User: The target is a DUF7662 domain-containing protein from Eubacteriales, possibly just one domain of it: MGMPKGDKYIGLTRFLEKSNEDKLTLSFAQIESLIGDSLPLSAKVHRAFWSNTKTHSVAYGWMNANYRTIDVDLGNELITFKKS

The starting nanobody, numbered sequentially like the target, is: QVKLEESGGGSVQAGGSLRLSCAASGHISSVAFMGWFRQVPGKEREGVARILLGDGYIWYADSVRDRFTISQDNAKNTVYLQMNSLKLEDTAIYYCTLVQVGGGGASLANQVWGQGTQVTVSS

A model of the two together, with the target as the first chain:
């Protein structure tokens, strides 16, 4: 039985699914608002945190919506998601 | 530009109730995430309750889950936070926020915040 991936990250999933945009750029603050919680420090300092692998539970947020990260801009605190 | 107008704050004794309102004006996309955050001075802002308009997905912080209820009116541009069984630790400035796509196929989301409304719970 897998761990629940719902409540914490599902806000991001639902937002991306309903937006239905080919590409969408979100700031860290916007992602935090969608998930209702702060991002860990590793999200703000390591590009690998945003990789398109389900090794981190947060990746389920965008990958379950059939999006992938295509740009990680740590300096401006922006992540660009593209519909898969 | 979207603007948010919060109302309904005030002072109440512990155990009492308050109802906050947040009305959005301006262009609102068909998909918008609206929610309430709160901040005690000197501490980080924390999420309280949020709702994906139209979809109806709702999330609550554990500390308020059985006491607070977020809802939207039929117009979908106003959300409410019913706060029951208020405790001293609920004292904070409450902020409404809205996150939406930029509209018209824009690739950048937009986020706005209200000015905040004070909730004070006394014993």
């Amino acid at each position: 039985m897998g761990m629940p991936k719902g409540d914490k990250y599902i806000g991001l999933t639902r937002f991306l699914e309903k937006s239905n945009e080919d590409k969408l750029t979100l700031s860290f603050a916007q992602i935090e608002s969608l998930i209702g919680d702060s991002l860990p420090l590793s999200a703000k300092v390591h590009r690998a945190f945003w990789s398109n692998t389900k090794t981190h539970s947060v990746a389920y947020g965008w990958m379950n919506a059939n999006y992938r990260t295509i740009d990680v801009d740590l300096g401006n605190e922006l992540i660009t998601f593209k519909k898969s | 530009q979207v603007k948010l107008e919060e109302s309904g704050g005030g002072s109440v004794q512990a155990g009492g109730s308050l109802r906050l309102s947040c009305a959005a004006s301006g262009h609102i996309s068909s998909v918008a995430f609206m929610g309430w955050f709160r901040q005690v001075p000197g501490k980080e802002r924390e999420g309280v309750a949020r709702i994906l308009l139209g979809d109806g997905y709702i999330w609550y912080a554990d500390s308020v889950r059985d006491r607070f209820t977020i809802s939207q009116d039929n117009a979908k541009n106003t959300v409410y936070l019913q706060m029951n069984s208020l405790k001293l630790e609920d004292t904070a400035i409450y902020y409404c926020t809205l996150v939406q796509v930029g509209g018209g196929g824009a690739s950048l989301a937009n986020q706005v915040w209200g000015q905040g409304t004070q909730v004070t719970v006394s014993s």

Expert: All structures and binding effects discussed here are computed predictions, not measurements.

User: What does A106L do in the first round?

Expert: Predicted binding is essentially unchanged. In the binder's CDR3, neither alanine nor leucine at this position makes lasting contact with the target, so the added bulk goes unused. The starting design remains the current lead.

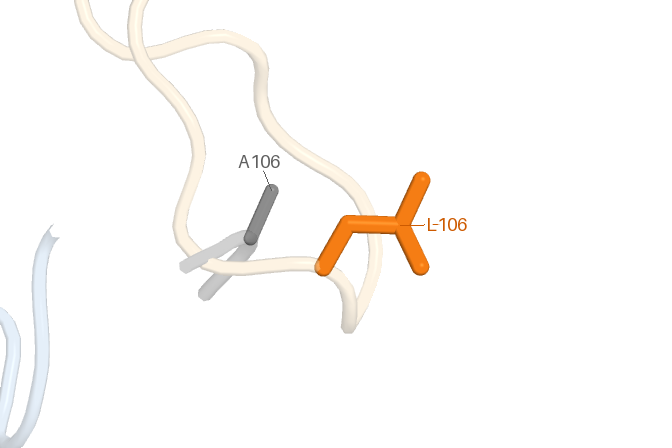
A106L has no target residue close enough to draw; close-ups show old side chains in gray, new ones in orange and target residues in blue. Only one of the repeated predictions is pictured each time, with dashes for its possible hydrogen bonds; a bond that most other predictions lack is treated as absent in the text.

User: And S107V, next door?

Expert: It is predicted to impair binding and is dropped. The binder keeps its backbone hydrogen bond to Thr25 in a target strand, but its contact shifts from the target's Lys23 to Leu24. A branched side chain may fit poorly where the backbones meet.

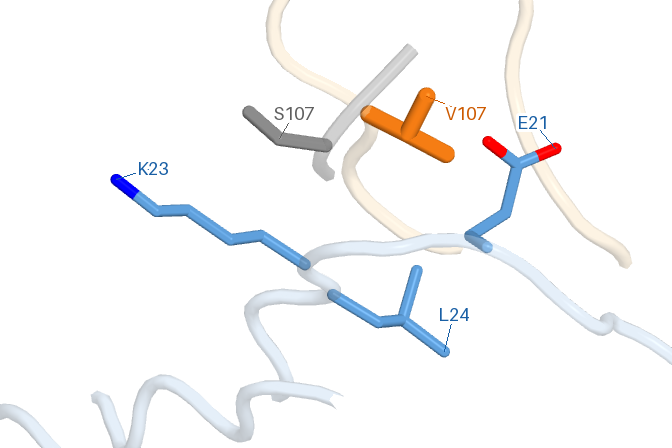
S107V is shown with the target's Glu21, Lys23 and Leu24.

User: What about F33M in CDR1?

Expert: This swap is predicted to improve binding and gives a new current lead. Methionine keeps phenylalanine's contacts with the target's helical Phe15 and Leu34 and also reaches Gly11. The binder's Leu52 now meets Phe15, while its Tyr57 rests against Gly11 and hydrogen-bonds to that backbone. A flexible chain probably lets these neighbors settle closer than a rigid ring does.

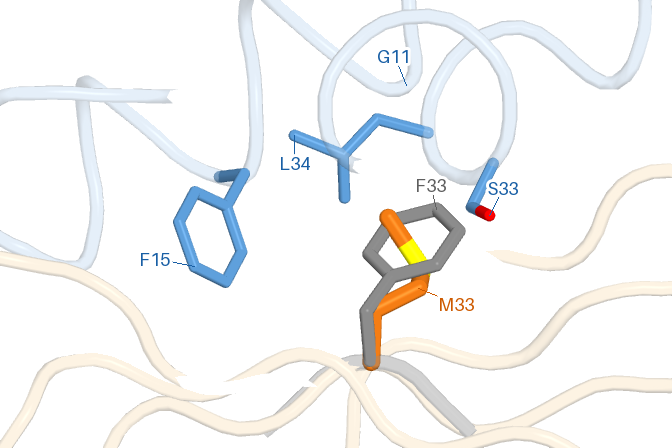
F33M is shown with the target's Gly11, Phe15, Ser33 and Leu34.

User: How does L52Y+Y57N fare in CDR2?

Expert: It ranks far lower and is discarded. Of the target's Arg14, Phe15 and Lys18, all touched by leucine, Tyr52 keeps only Arg14. Asn57 gives up the ring's hold on the target's Ile10 and Gly11 and merely grazes Arg14. The binder's Val31 also loses contacts. Reduced coverage of this helix likely matters, though neither swap is isolated.

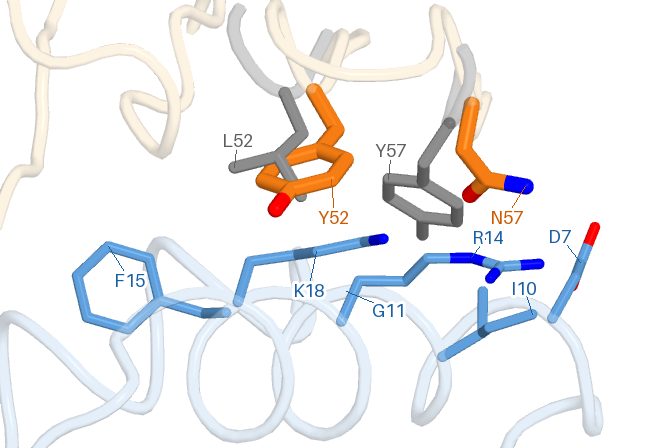
L52Y+Y57N is shown with the target's Ile10, Gly11, Arg14, Phe15 and Lys18.

User: Does N110V change anything?

Expert: The calculation is indifferent, so the current lead stays. Asparagine and valine at this CDR3 position both just brush the target's Gln30, leaving little for polarity to affect.

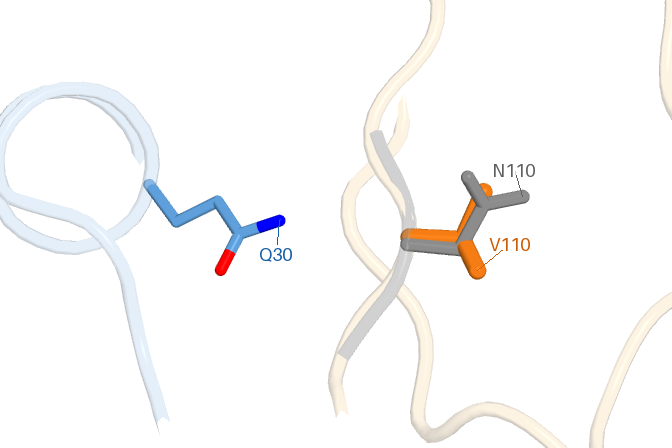
N110V is shown with the target's Gln30.

User: What happens with V31S+A109S?

Expert: The pair is disfavored by the calculation and set aside. In CDR3, Ser109 keeps alanine's backbone bonds to the target's Thr25 and Gln30 and adds a hydrogen bond to Gln30. In CDR1, however, Ser31 retains the target's Lys18 while losing valine's contacts with Phe15 and Ser19. That lost nonpolar packing may outweigh the added bond.

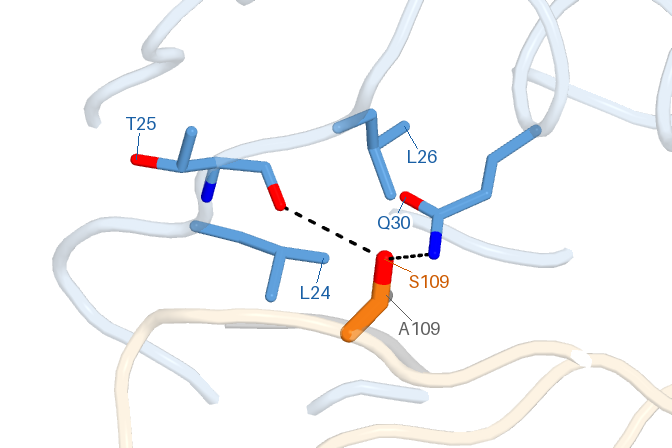
A109S is shown with the target's Leu24, Thr25, Leu26 and Gln30.

User: And W59Y+L108N?

Expert: It ranks level with the current lead and is not kept. In CDR2, Tyr59 leans on the target's Asp7 and Lys8, which tryptophan only skims. In CDR3, Asn108 replaces leucine's packing against the target's Thr25 with hydrogen bonds to its backbone and a contact with Leu24. But the binder's Ser107 and Ala109 lose their backbone bonds to Thr25, so gains and losses may cancel.

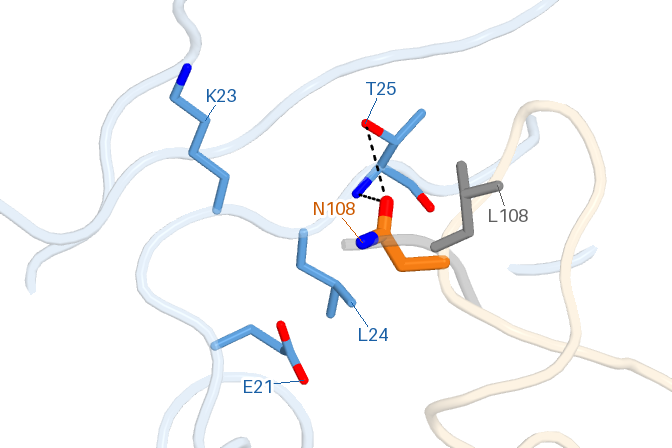
L108N is shown with the target's Glu21, Lys23, Leu24 and Thr25.

User: What does V31I+L52I do?

Expert: This design is predicted to bind worse and goes no further. Ile31 preserves valine's contacts with the target's Phe15, Lys18 and Ser19, whereas Ile52 keeps Phe15 but loses Arg14 and Lys18. Branching nearer the backbone may limit the reach of position 52, although extra bulk at 31 could also contribute.

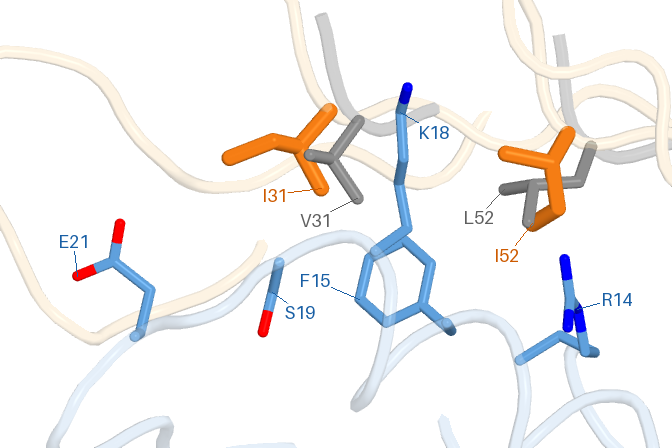
V31I+L52I is shown with the target's Arg14, Phe15, Lys18 and Ser19.

User: How about Y57F+S107G?

Expert: The calculation favors it, and both swaps enter the current lead. Phe57 still covers the target's Ile10, Gly11 and Arg14 without tyrosine's hydrogen bond, suggesting that the ring is what counts. Gly107 keeps the backbone bond to the target's Thr25, though the binder's Ala109 loses its own. With no new contact to explain the gain, the credit cannot be divided.

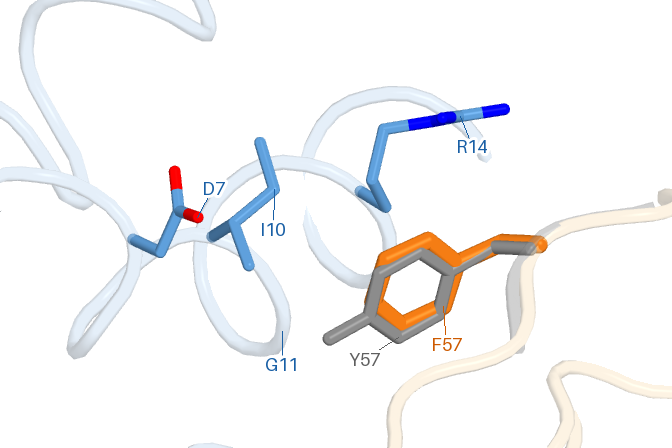
Y57F is shown with the target's Asp7, Ile10, Gly11 and Arg14.

User: What is the effect of G104P?

Expert: Predicted binding holds steady, and the swap is not adopted. Glycine here in CDR3 has no stable partner, and proline only grazes the target's Glu21, while the binder's Val101 slips off the target's Leu24. The loop seems to tolerate stiffening without profiting from it.

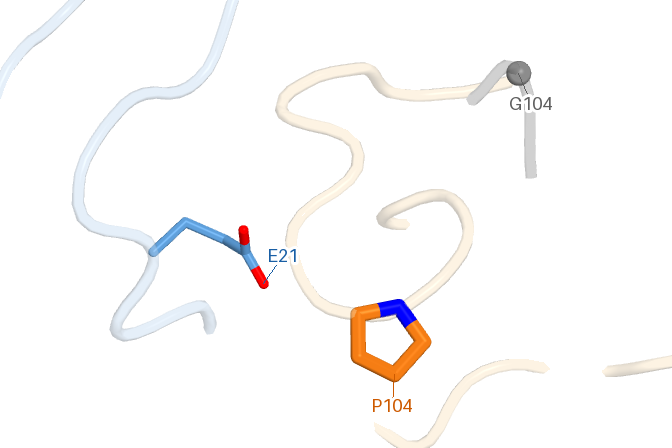
G104P is shown near the target's Glu21, with the old binder laid onto the new pose.

User: And V31T+G107I?

Expert: The pair is predicted to impair binding severely, so the current lead stands. Thr31, like serine earlier, holds the target's Lys18 but loses Phe15 and Ser19. Ile107 touches the target's Lys23 and keeps the bond to Thr25, yet the binder's Met33 loses Gly11 and Phe15. Either swap could be responsible: polarity at 31 and branching at 107 have each appeared in a lower-ranked design.

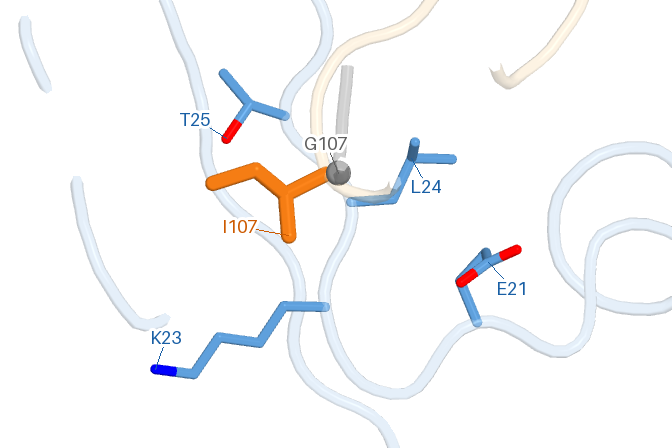
G107I is shown with the target's Glu21, Lys23, Leu24 and Thr25.

User: What does a charge do, with L52E?

Expert: It makes no appreciable difference to predicted binding, and leucine stays. Glutamate forms salt bridges with the target's Arg14 and Lys18, both of which leucine lies against. Meanwhile, the binder's Met33 loses the target's Gly11 and Phe15, and its Phe57 loses Ile10. The charge pairing may only offset lost packing and the cost of shedding water.

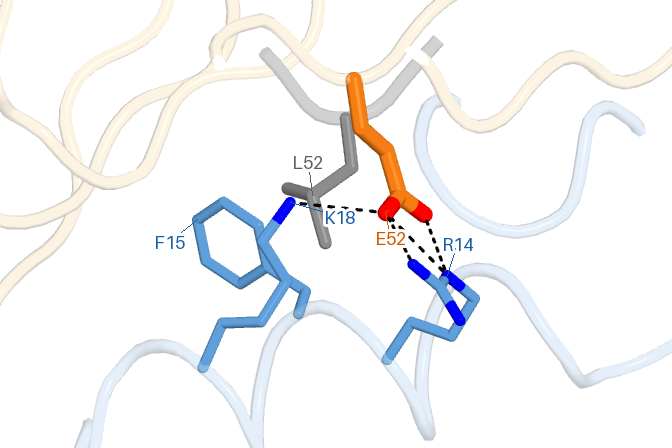
L52E is shown with the target's Arg14, Phe15 and Lys18.

User: What about R50G+G104P?

Expert: It ranks higher and becomes the current lead. In CDR2, Arg50 lies against the target's Ser33 and Leu34, whereas neither Gly50 nor Pro104 makes lasting contact. The binder's Trp59 now hydrogen-bonds to the target's Leu34 backbone. Since G104P alone is neutral, R50G is the likely driver, perhaps by clearing room for the tryptophan.

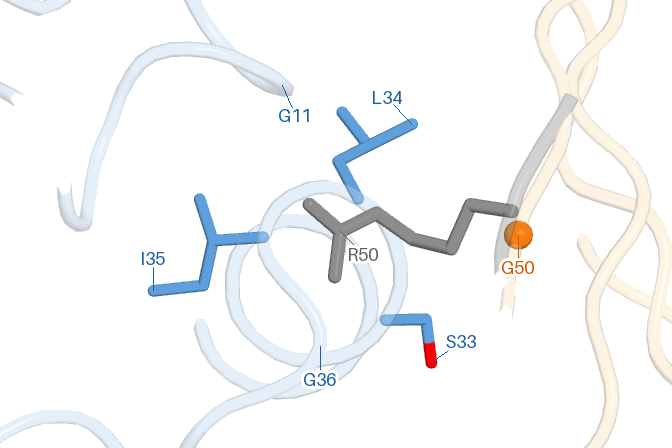
R50G is shown with the target's Ser33, Leu34, Ile35 and Gly36.

User: How does M33I+V101T compare?

Expert: It is predicted to bind about equally well and is not carried forward. Ile33 touches the target's Leu34, by now methionine's only partner too. In CDR3, Thr101 keeps the target's Phe15 but loses valine's contacts with Ser19 and Glu21, which appear dispensable.

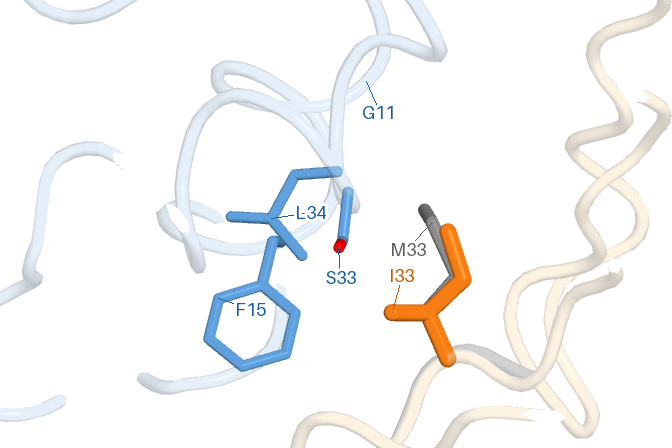
M33I is shown with the target's Gly11, Phe15, Ser33 and Leu34.

User: And F57L+G105Q?

Expert: This pair ranks lower and is left behind. Leu57 reaches the target's Ile10 and Arg14 but misses Gly11, and the binder's Leu52 loses the target's Lys18. In CDR3, Gln105 gives up glycine's faint contact with the target's Glu21. A flat ring plausibly fits better over the space a helical glycine leaves, though the glutamine may share the cost.

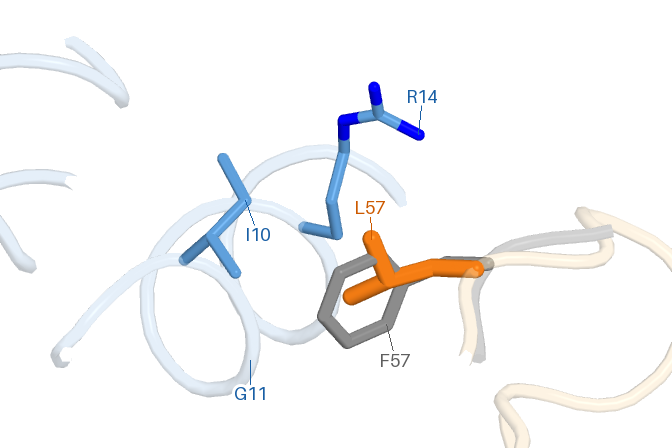
F57L is shown with the target's Ile10, Gly11 and Arg14.

User: What does D55T+N110S do?

Expert: The prediction scarcely moves, so neither swap is kept. In CDR2, Thr55 stays against the target's Lys18 but loses aspartate's salt bridge to Arg14. Ser110, like asparagine, only skims the target's Gln30. The bridge may be worth little, or renewed packing by the binder's Leu52 and Val101 may compensate.

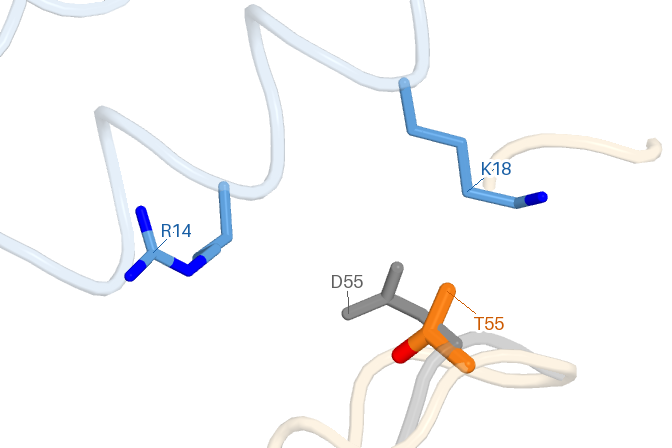
D55T is shown with the target's Arg14 and Lys18.

User: And D55G+V101T?

Expert: The calculation treats it as a tie, leaving the current lead in place. Gly55 loses the bridge to the target's Arg14 and only brushes Lys18, while Thr101 again keeps just the target's Phe15. With no new contacts to compensate, the lost ones seem to contribute little.

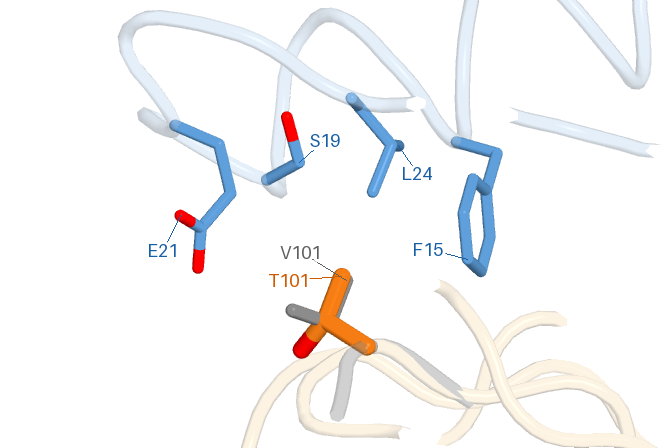
V101T is shown with the target's Phe15, Ser19, Glu21 and Leu24.

User: Which design is best overall?

Expert: It carries F33M+R50G+Y57F+G104P+S107G, has a confidently modelled interface and is predicted to bind far better than the start.

Its sequence is: QVKLEESGGGSVQAGGSLRLSCAASGHISSVAMMGWFRQVPGKEREGVAGILLGDGFIWYADSVRDRFTISQDNAKNTVYLQMNSLKLEDTAIYYCTLVQVGGPGAGLANQVWGQGTQVTVSS

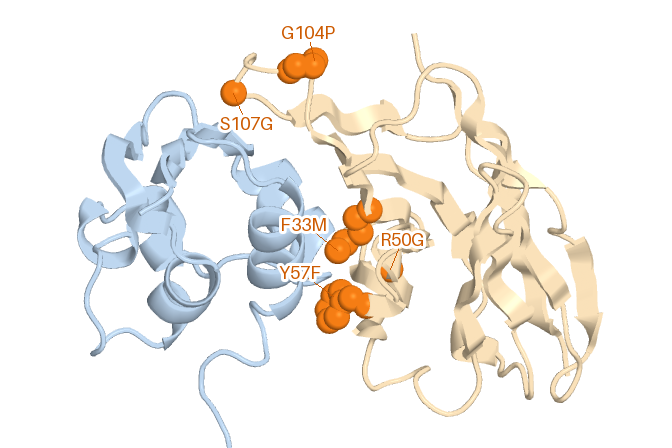
The final complex shows the target in pale blue, the binder in pale orange and side chains that differ from the start as orange spheres.

User: What does this target want from a binder?

Expert: The predictions favor close, largely nonpolar coverage of its helices. That means an aromatic ring at binder position 57 over the target's Ile10, Gly11 and Arg14, and valine at 31 against Phe15, Lys18 and Ser19. Position 33 prefers methionine to phenylalanine beside the target's Leu34, with isoleucine tolerated in a later pair. Position 52 accepts leucine or glutamate against the target's Arg14 and Lys18.

Small residues are favored in certain places. Glycine at binder position 50 appears to let Trp59 reach the target's Leu34 backbone, and glycine at 107 suits backbone pairing with the target's Thr25. The binder's Phe37, Val99, Leu108, Ala109 and Gln111 extend the modelled interface, though none is varied alone.

The predictions argue against branched side chains at binder position 107. From paired swaps only, they also discourage polar residues at 31, tyrosine or isoleucine at 52, and removing the ring at 57. Binder positions 55, 101, 104, 106 and 110 tolerate the swaps tried, and extra salt bridges bring no predicted gain at 52, where they come at the expense of nearby packing.